Interviewer: An arginine on the target, maleylacetoacetate isomerase from Echinodermata, pairs with acidic side chains of a 66-residue minibinder while sitting close to one of the binder's own arginines.

The target sequence is: MAASQPILHSYFRSTCSWRVRTTLALKGIDYEYKGVNLLKGEQLSDAYLTVNPMGQVPALEIDGLLMTQSLPIIEYLDETIPNCSLFPKDPIKRYMARQVAETINAGIQPVQNLSMCKFVGAERKMELGNTFITKGFVALEKTLASTSGKYCIGDEVTVADVFLVPQVYNANRFKVDMSAFPVISKINDVLGELDAFKASHPSKQPDCPEDLRQ

The starting binder is: SEQEEAIRLENQIKALREIYKPLRAQLRAAEGKDDARAAELRRQMRPIRRQIKPLRARLDEIELAQ

Here is the predicted structure of the unmutated complex.
């Protein structure tokens, strides 16, 4: 496969970067971590824009390519490195896994992002995130009640789980009342015990501020 | 700007942490051996933690939704 080690451009608290870190960890792929400090605007620096003109994280350098957008990156990794597959072979379970991931990726995560928070202003950004994450989790809780076993889709880790754990982290940052979502919470707790999810956690990343480590 | 504020807050937290870290190391060495010294070290550490708390809270607000 790759002649050189992959490079992941990441911010420790970026949910989209976290999804890629978790995938790399689950597949046992070693990579070089390059922090991009979003608080300092490094994603818009001339140096970073040379690497990734979109000015966003994550960006994965692998196989002589620069790849962006977490879901296509995860799909590429799953297709080219087939161990620990994140997309079930059964078409119904694969649909379920993708449906959960898409609910988060298109339905929940965009509302909480920086551009939307700036649009509504500082007074309303906590309310915006809390309200719409809660609304999305109401629907997601019902879906997971019917699809879940040990994890989101039965008893094997899928792309659904890779998307869920970072979203729960952000739900807590927006002060969502997680007591309303016991199925989501139970799955998240179980996933948090897995080595790959521990290793990919924001508090374990090289760019995590010292006061937030561990 | 919020970016400039974030840089200032990070620098302030780092500076306070540089004062805090050696006190914590000394506290770990004194605990169970020298109660008076341990108590004095905790007394010195408390105001540093109280200064960091609001700085971290503000920095997290700036960071929110990243």
């Amino acid at each position: 496969m790759a002649a050189s080690q992959p490079i992941l451009h990441s911010y420790f608290r970026s949910t989209c970067s976290w999804r890629v870190r978790t995938t790399l960890a689950l597949k046992g792929i070693d990579y070089e971590y390059k922090g991009v400090n979003l608080l300092k605007g490094e994603q818009l620096s001339d140096a970073y824009l040379t690497v990734n003109p979109m000015g966003q994280v994550p960006a994965l350098e692998i196989d002589g390519l620069l790849m962006t957008q977490s879901l296509p990156i995860i799909e590429y990794l799953d297709e080219t490195i087939p161990n620990c597959s994140l997309f079930p072979k059964d078409p119904i379970k694969r649909y379920m896994a993708r449906q959960v991931a898409e609910t988060i990726n298109a339905g929940i995560q965009p509302v909480q992002n920086l551009s939307m928070c700036k649009f509504v202003g500082a007074e309303r950004k906590m309310e915006l995130g809390n309200t719409f994450i809660t609304k999305g989790f109401v629907a997601l809780e019902k879906t997971l009640a019917s699809t879940s076993g040990k994890y989101c889709i039965g008893d094997e880790v899928t792309v659904a789980d890779v998307f869920l754990v970072p979203q729960v982290y952000n739900a807590n940052r927006f002060k969502v009342d997680m007591s309303a979502f016991p199925v989501i919470s139970k799955i998240n707790d179980v996933l948090g015990e897995l080595d790959a999810f521990k290793a990919s956690h924001p508090s374990k990343q090289p760019d995590c501020p010292e006061d937030l480590r561990q | 700007s919020e970016q400039e504020e974030a840089i200032r807050l990070e620098n302030q937290i780092k500076a306070l942490r540089e004062i805090y870290k050696p006190l914590r190391a000394q506290l770990r060495a004194a605990e169970g051996k020298d109660d008076a010294r341990a108590a004095e070290l905790r007394r010195q550490m408390r105001p540093i933690r109280r200064q960091i708390k609001p700085l971290r809270a503000r920095l997290d607000e700036i960071e929110l939704a990243q």

How do they meet?

Designer: That residue is target Arg13, which faces the binder's second helix. The first helix runs past target Leu39, Lys40, Glu210 and Asp211. All the structures and binding effects here are predicted by computation, not measured.

Interviewer: What happens when binder glutamate 10 goes to leucine and glutamate 63 to glutamine?

Designer: Computed binding goes down, so the start remains our baseline. Glu10, in the first helix, forms a salt bridge with target Lys40, and Glu63, in the second, with target Arg13 and Arg173. Both replacements are uncharged, which may explain the drop, but the variant has no reliable modelled position.

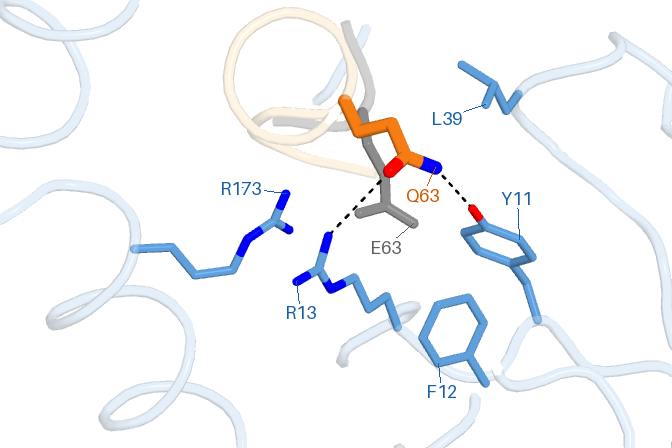
Glutamate 63 to glutamine near target Tyr11, Arg13 and Arg173, with the old side chain gray, the new one orange and target residues blue. In every panel, a dashed line is a polar contact in that particular model; the text counts only contacts that most of the models share.

Interviewer: What about arginine 56 to histidine with aspartate 60 to glutamine, in the binder's second helix?

Designer: That is far inferior by the score. In the baseline, Arg56 pairs with target Asp211, and Asp60 with target Arg13. The variant cannot be placed with confidence, and losing either charge could be responsible.

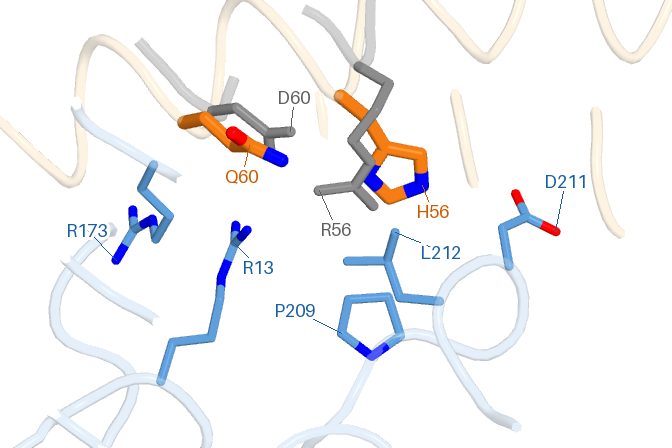
Arginine 56 to histidine and aspartate 60 to glutamine, near target Arg13, Asp211 and Leu212.

Interviewer: And binder glutamate 18 to lysine with glutamate 61 to phenylalanine?

Designer: Computed binding goes up, and both mutations enter the baseline. Glu18, in the first helix, lies near the like charge of target Glu210, whereas Lys18 makes no lasting contact. In the second helix, Phe61 keeps a backbone hydrogen bond to target Lys125 and adds packing against that residue and Ala122. Less repulsion, more packing or both may help.

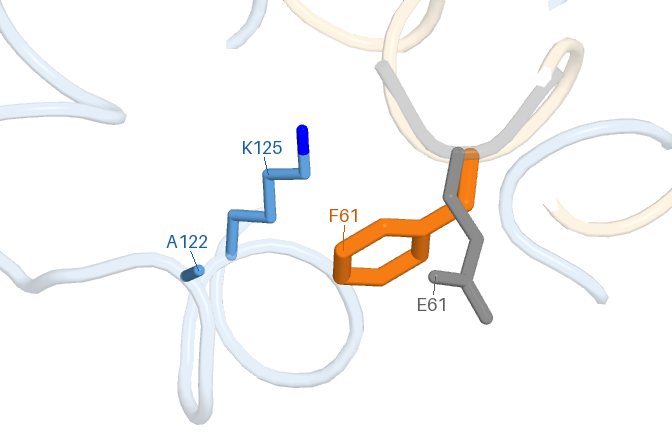
Glutamate 61 to phenylalanine, beside target Ala122 and Lys125.

Interviewer: How does binder arginine 56 to tyrosine fare with leucine 64 to phenylalanine?

Designer: It is far inferior by the score. Leu64, in the binder's tail, nestles against target Met126, Arg173 and Phe174. A ring might crowd that spot, and tyrosine cannot replace Arg56's salt bridge, but there is no dependable pose to check either idea.

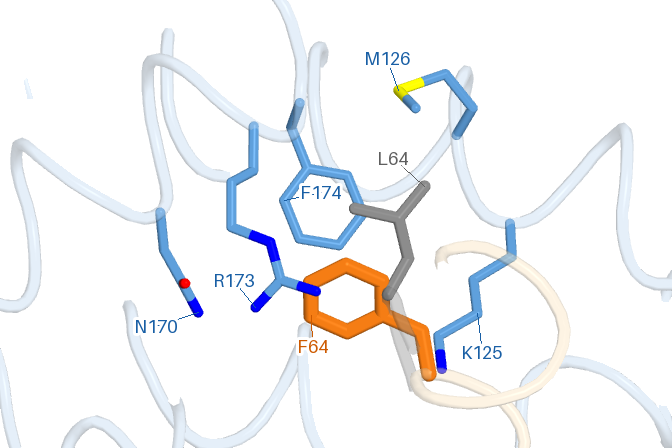
Leucine 64 to phenylalanine, near target Met126, Arg173 and Phe174.

Interviewer: What about arginine 17 to phenylalanine, in the binder's first helix?

Designer: Computed binding goes up sharply, making this the baseline. Both side chains lie against target Glu210 and Asp211, and the ring actually gives up a salt bridge to Glu210. It may cover the carbon portions of those residues better. Hydrogen bonds also appear elsewhere, from binder Gln3 to the backbone of target Lys40, and from the backbone of binder Ile62 to target Lys125.

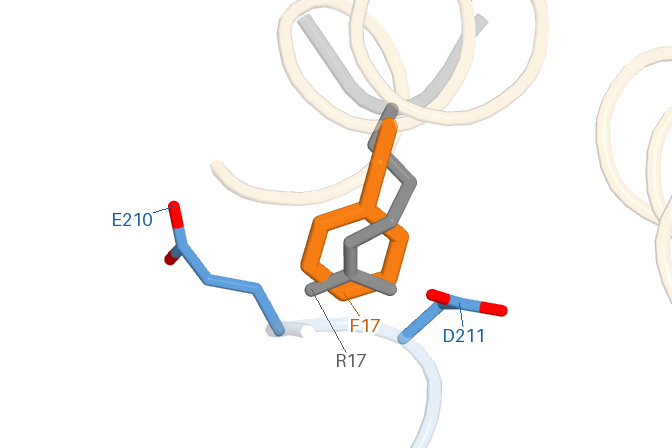
Arginine 17 to phenylalanine, beside target Glu210 and Asp211.

Interviewer: And binder glutamine 3 to arginine with glutamate 63 to aspartate?

Designer: The score is about level, so neither is kept. Arg3, early in the first helix, still touches target Lys40 but loses the hydrogen bond and approaches the positive Lys118. The shorter Asp63 holds on to target Tyr11 and Arg13, trading its salt bridge with Arg173 for a backbone hydrogen bond.

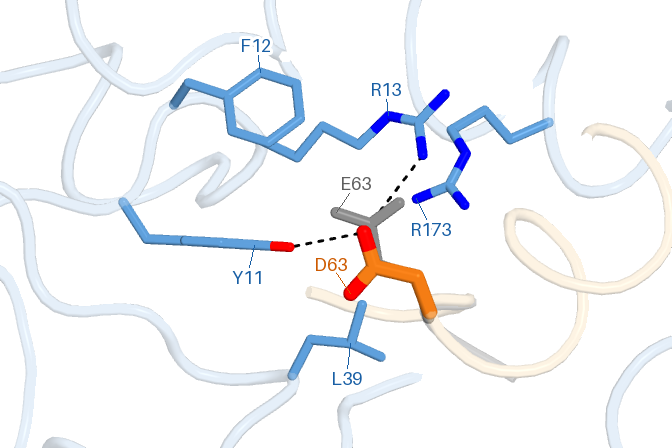
Glutamate 63 to aspartate, near target Tyr11, Arg13, Leu39 and Arg173.

Interviewer: What comes of binder arginine 56 to alanine with phenylalanine 61 to leucine?

Designer: Computed binding goes down steeply. Alanine is presumably too short to reach target Asp211 and Leu212 as Arg56 does, and leucine may cover target Ala122 and Lys125 less well than the ring. The variant's placement is too uncertain to say more.

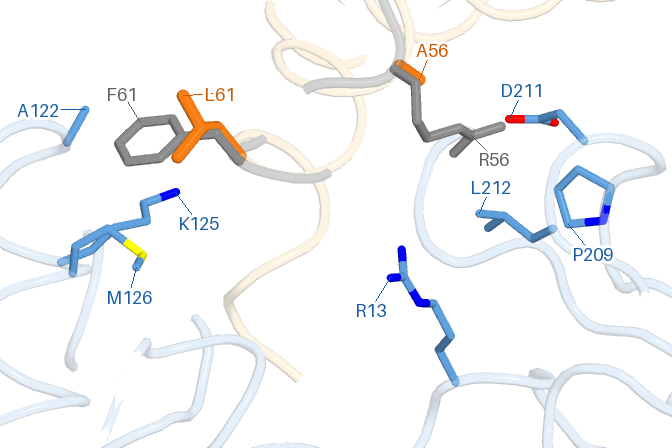
Phenylalanine 61 to leucine and arginine 56 to alanine, with target Ala122, Lys125, Asp211 and Leu212.

Interviewer: And binder glutamate 63 to aspartate with alanine 65 to glycine?

Designer: This variant is superior by the score and becomes the baseline. Asp63 makes the contacts it made earlier. In the tail, Ala65 rests against target Asn113 and Cys117, whereas Gly65 forms a backbone-to-backbone hydrogen bond with target Leu114. Binder Gln66 also gains backbone bonds to target Thr15. Glycine's flexibility plausibly lets the tail settle, although that mutation is not tested alone.

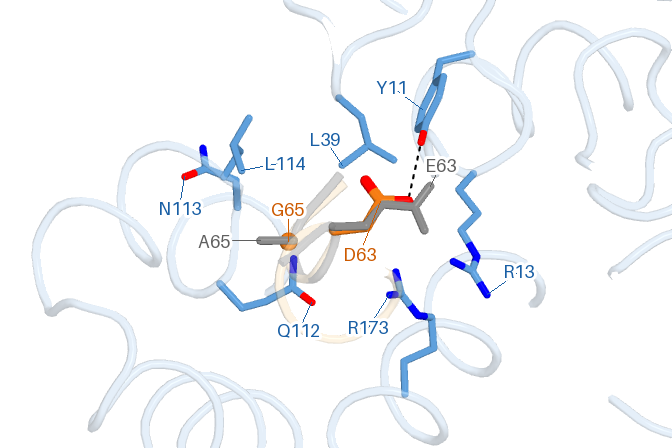
Glutamate 63 to aspartate and alanine 65 to glycine, with target Tyr11, Arg13, Asn113 and Leu114.

Interviewer: What about alanine 6 to methionine, in the binder's first helix?

Designer: Computed binding goes down. Either residue touches target Leu39, but with methionine, binder Gln3 no longer rests against target Lys40. The larger side chain may prop this end of the helix away.

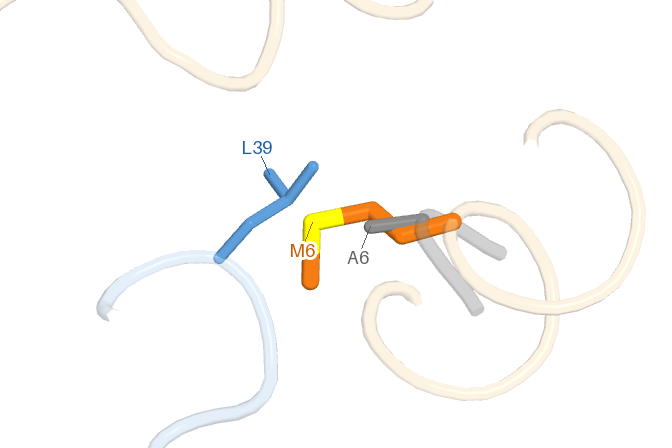
Alanine 6 to methionine, beside target Leu39.

Interviewer: How about binder glutamate 10 to glutamine with arginine 56 to histidine?

Designer: By the score, it is far inferior. Gln10 only grazes target Lys40, where glutamate forms a salt bridge. His56 still meets target Asp211 and Leu212, but a hydrogen bond replaces the ionic pair. Polar stand-ins seem insufficient at one or both positions.

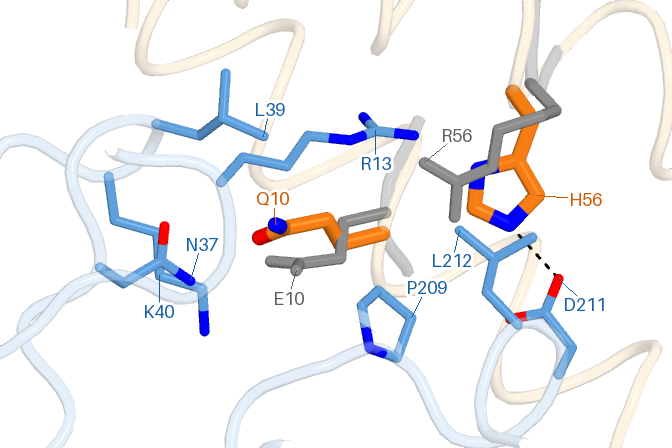
Arginine 56 to histidine and glutamate 10 to glutamine, with target Lys40, Pro209, Asp211 and Leu212.

Interviewer: And glutamate 2 to phenylalanine with alanine 6 to leucine, in the binder's first helix?

Designer: Computed binding goes down. Glu2 only brushes target Ala122 and Lys125, and Phe2 finds no stable partner. Leu6 touches target Leu39, but binder Leu59 loses that same contact and Gln3 loses its packing against target Lys40. This echoes methionine, suggesting limited room at position 6, though Phe2 may contribute.

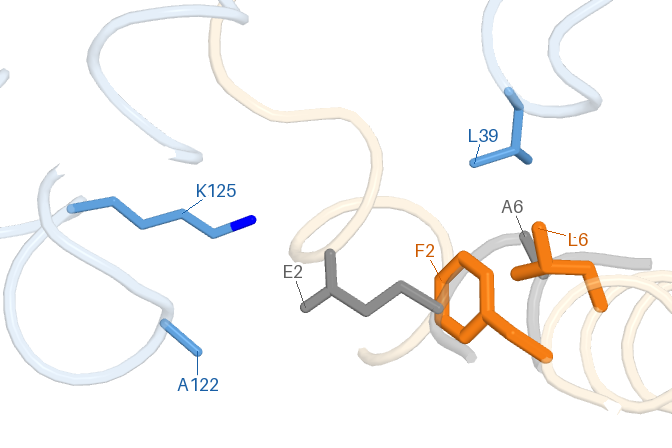
Alanine 6 to leucine and glutamate 2 to phenylalanine, with target Leu39, Ala122 and Lys125.

Interviewer: What about leucine 59 to proline with aspartate 63 to histidine, in the binder's second helix?

Designer: That is far inferior by the score, and the binder shifts. Pro59 sits by target Lys125 and Met126 instead of Leu39. His63 lies against target Leu114, without aspartate's bonds to Tyr11, Arg13 and Arg173. Binder Glu10 and Asp60 lose their salt bridges too. Proline may distort the helix and histidine removes a negative charge, so either could drive the shift.

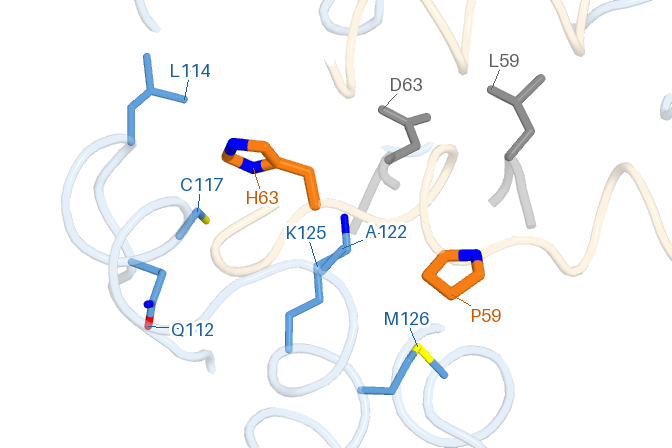
Aspartate 63 to histidine and leucine 59 to proline, with the old binder laid onto the new pose near target Leu114, Lys125 and Met126.

Interviewer: And glutamine 66 to asparagine, at the binder's tip?

Designer: Computed binding is essentially unchanged, and Gln66 stays. Asn66 keeps the packing against target Tyr11 and Leu38 and adds Leu114, but loses the backbone bonds to Thr15. The changes may offset each other.

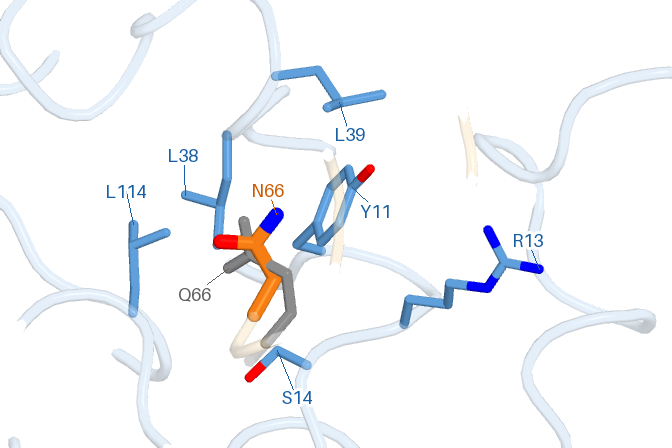
Glutamine 66 to asparagine, near target Tyr11, Leu38 and Leu114.

Interviewer: What does binder glutamine 3 to arginine do alone?

Designer: It scores about the same, so the baseline stands. Arg3 stays against target Lys40 without glutamine's hydrogen bond, suggesting that this bond matters little.

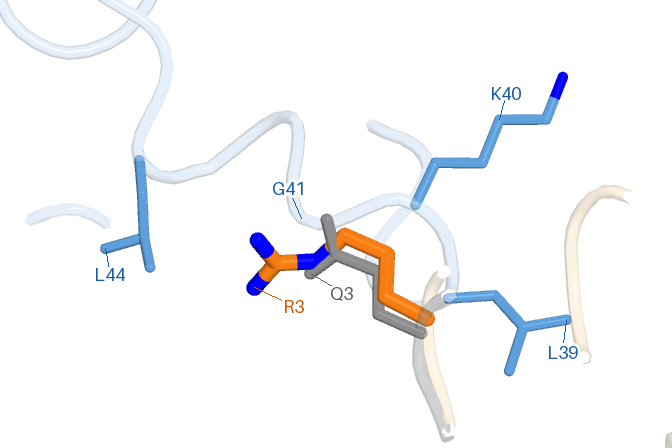
Glutamine 3 to arginine, near target Leu39, Lys40 and Gly41.

Interviewer: And binder phenylalanine 17 to arginine with glutamine 66 to phenylalanine?

Designer: Computed binding goes down. Arg17 regains its salt bridge with target Glu210, while Phe66 adds packing against target Leu39 and Leu114 but loses the bonds to Thr15. The earlier single mutation at position 17 makes the reversal a likely cause, leaving Phe66's own effect unclear.

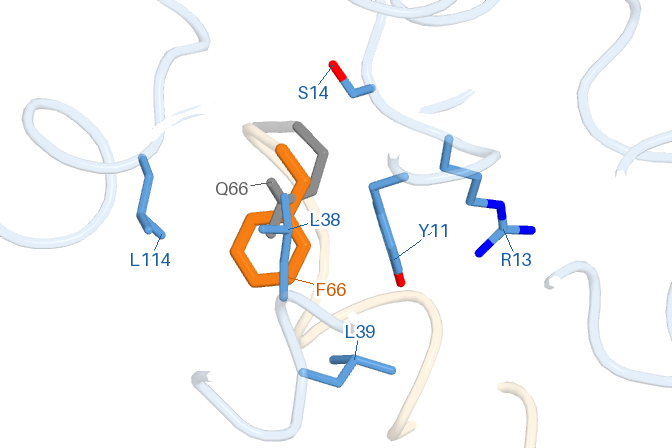
Glutamine 66 to phenylalanine, near target Tyr11, Leu38, Leu39 and Leu114.

Interviewer: Which design ranks highest overall?

Designer: The baseline carrying Phe17, Lys18, Phe61, Asp63 and Gly65. It is far superior to the start by the score, and its interface is predicted with confidence.

Its sequence is: SEQEEAIRLENQIKALFKIYKPLRAQLRAAEGKDDARAAELRRQMRPIRRQIKPLRARLDFIDLGQ

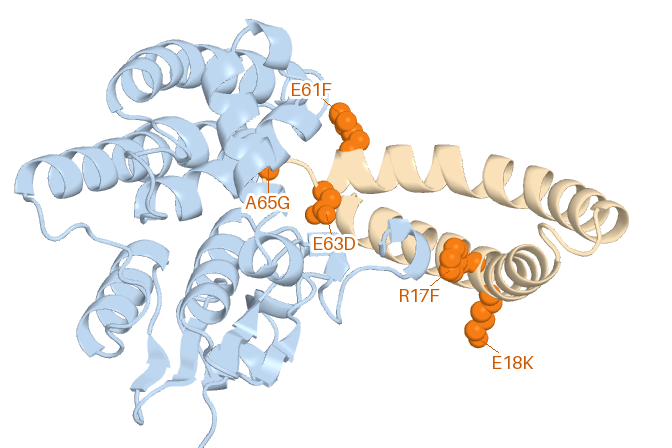
The whole final complex, with the target pale blue, the binder pale orange and side chains that differ from the start as orange spheres.

Interviewer: So what does this target want from a binder?

Designer: The predictions favor matched charges: acids at binder positions 60 and 63 for target Arg13, Glu10 for target Lys40, and Arg56 for target Asp211. Every variant replacing Arg56 scores far lower, though each carries a second mutation. Charge matching has limits, because the clearest single gain puts phenylalanine at position 17 against target Glu210 and Asp211.

On evidence from paired mutations, the predictions also favor a ring at binder position 61, no acid at 18, leucine at 64 and a flexible glycine at 65. They argue against bulk at position 6, against neutralizing the salt bridges at 10, 56, 60 and 63, and, less certainly, against proline in the second helix.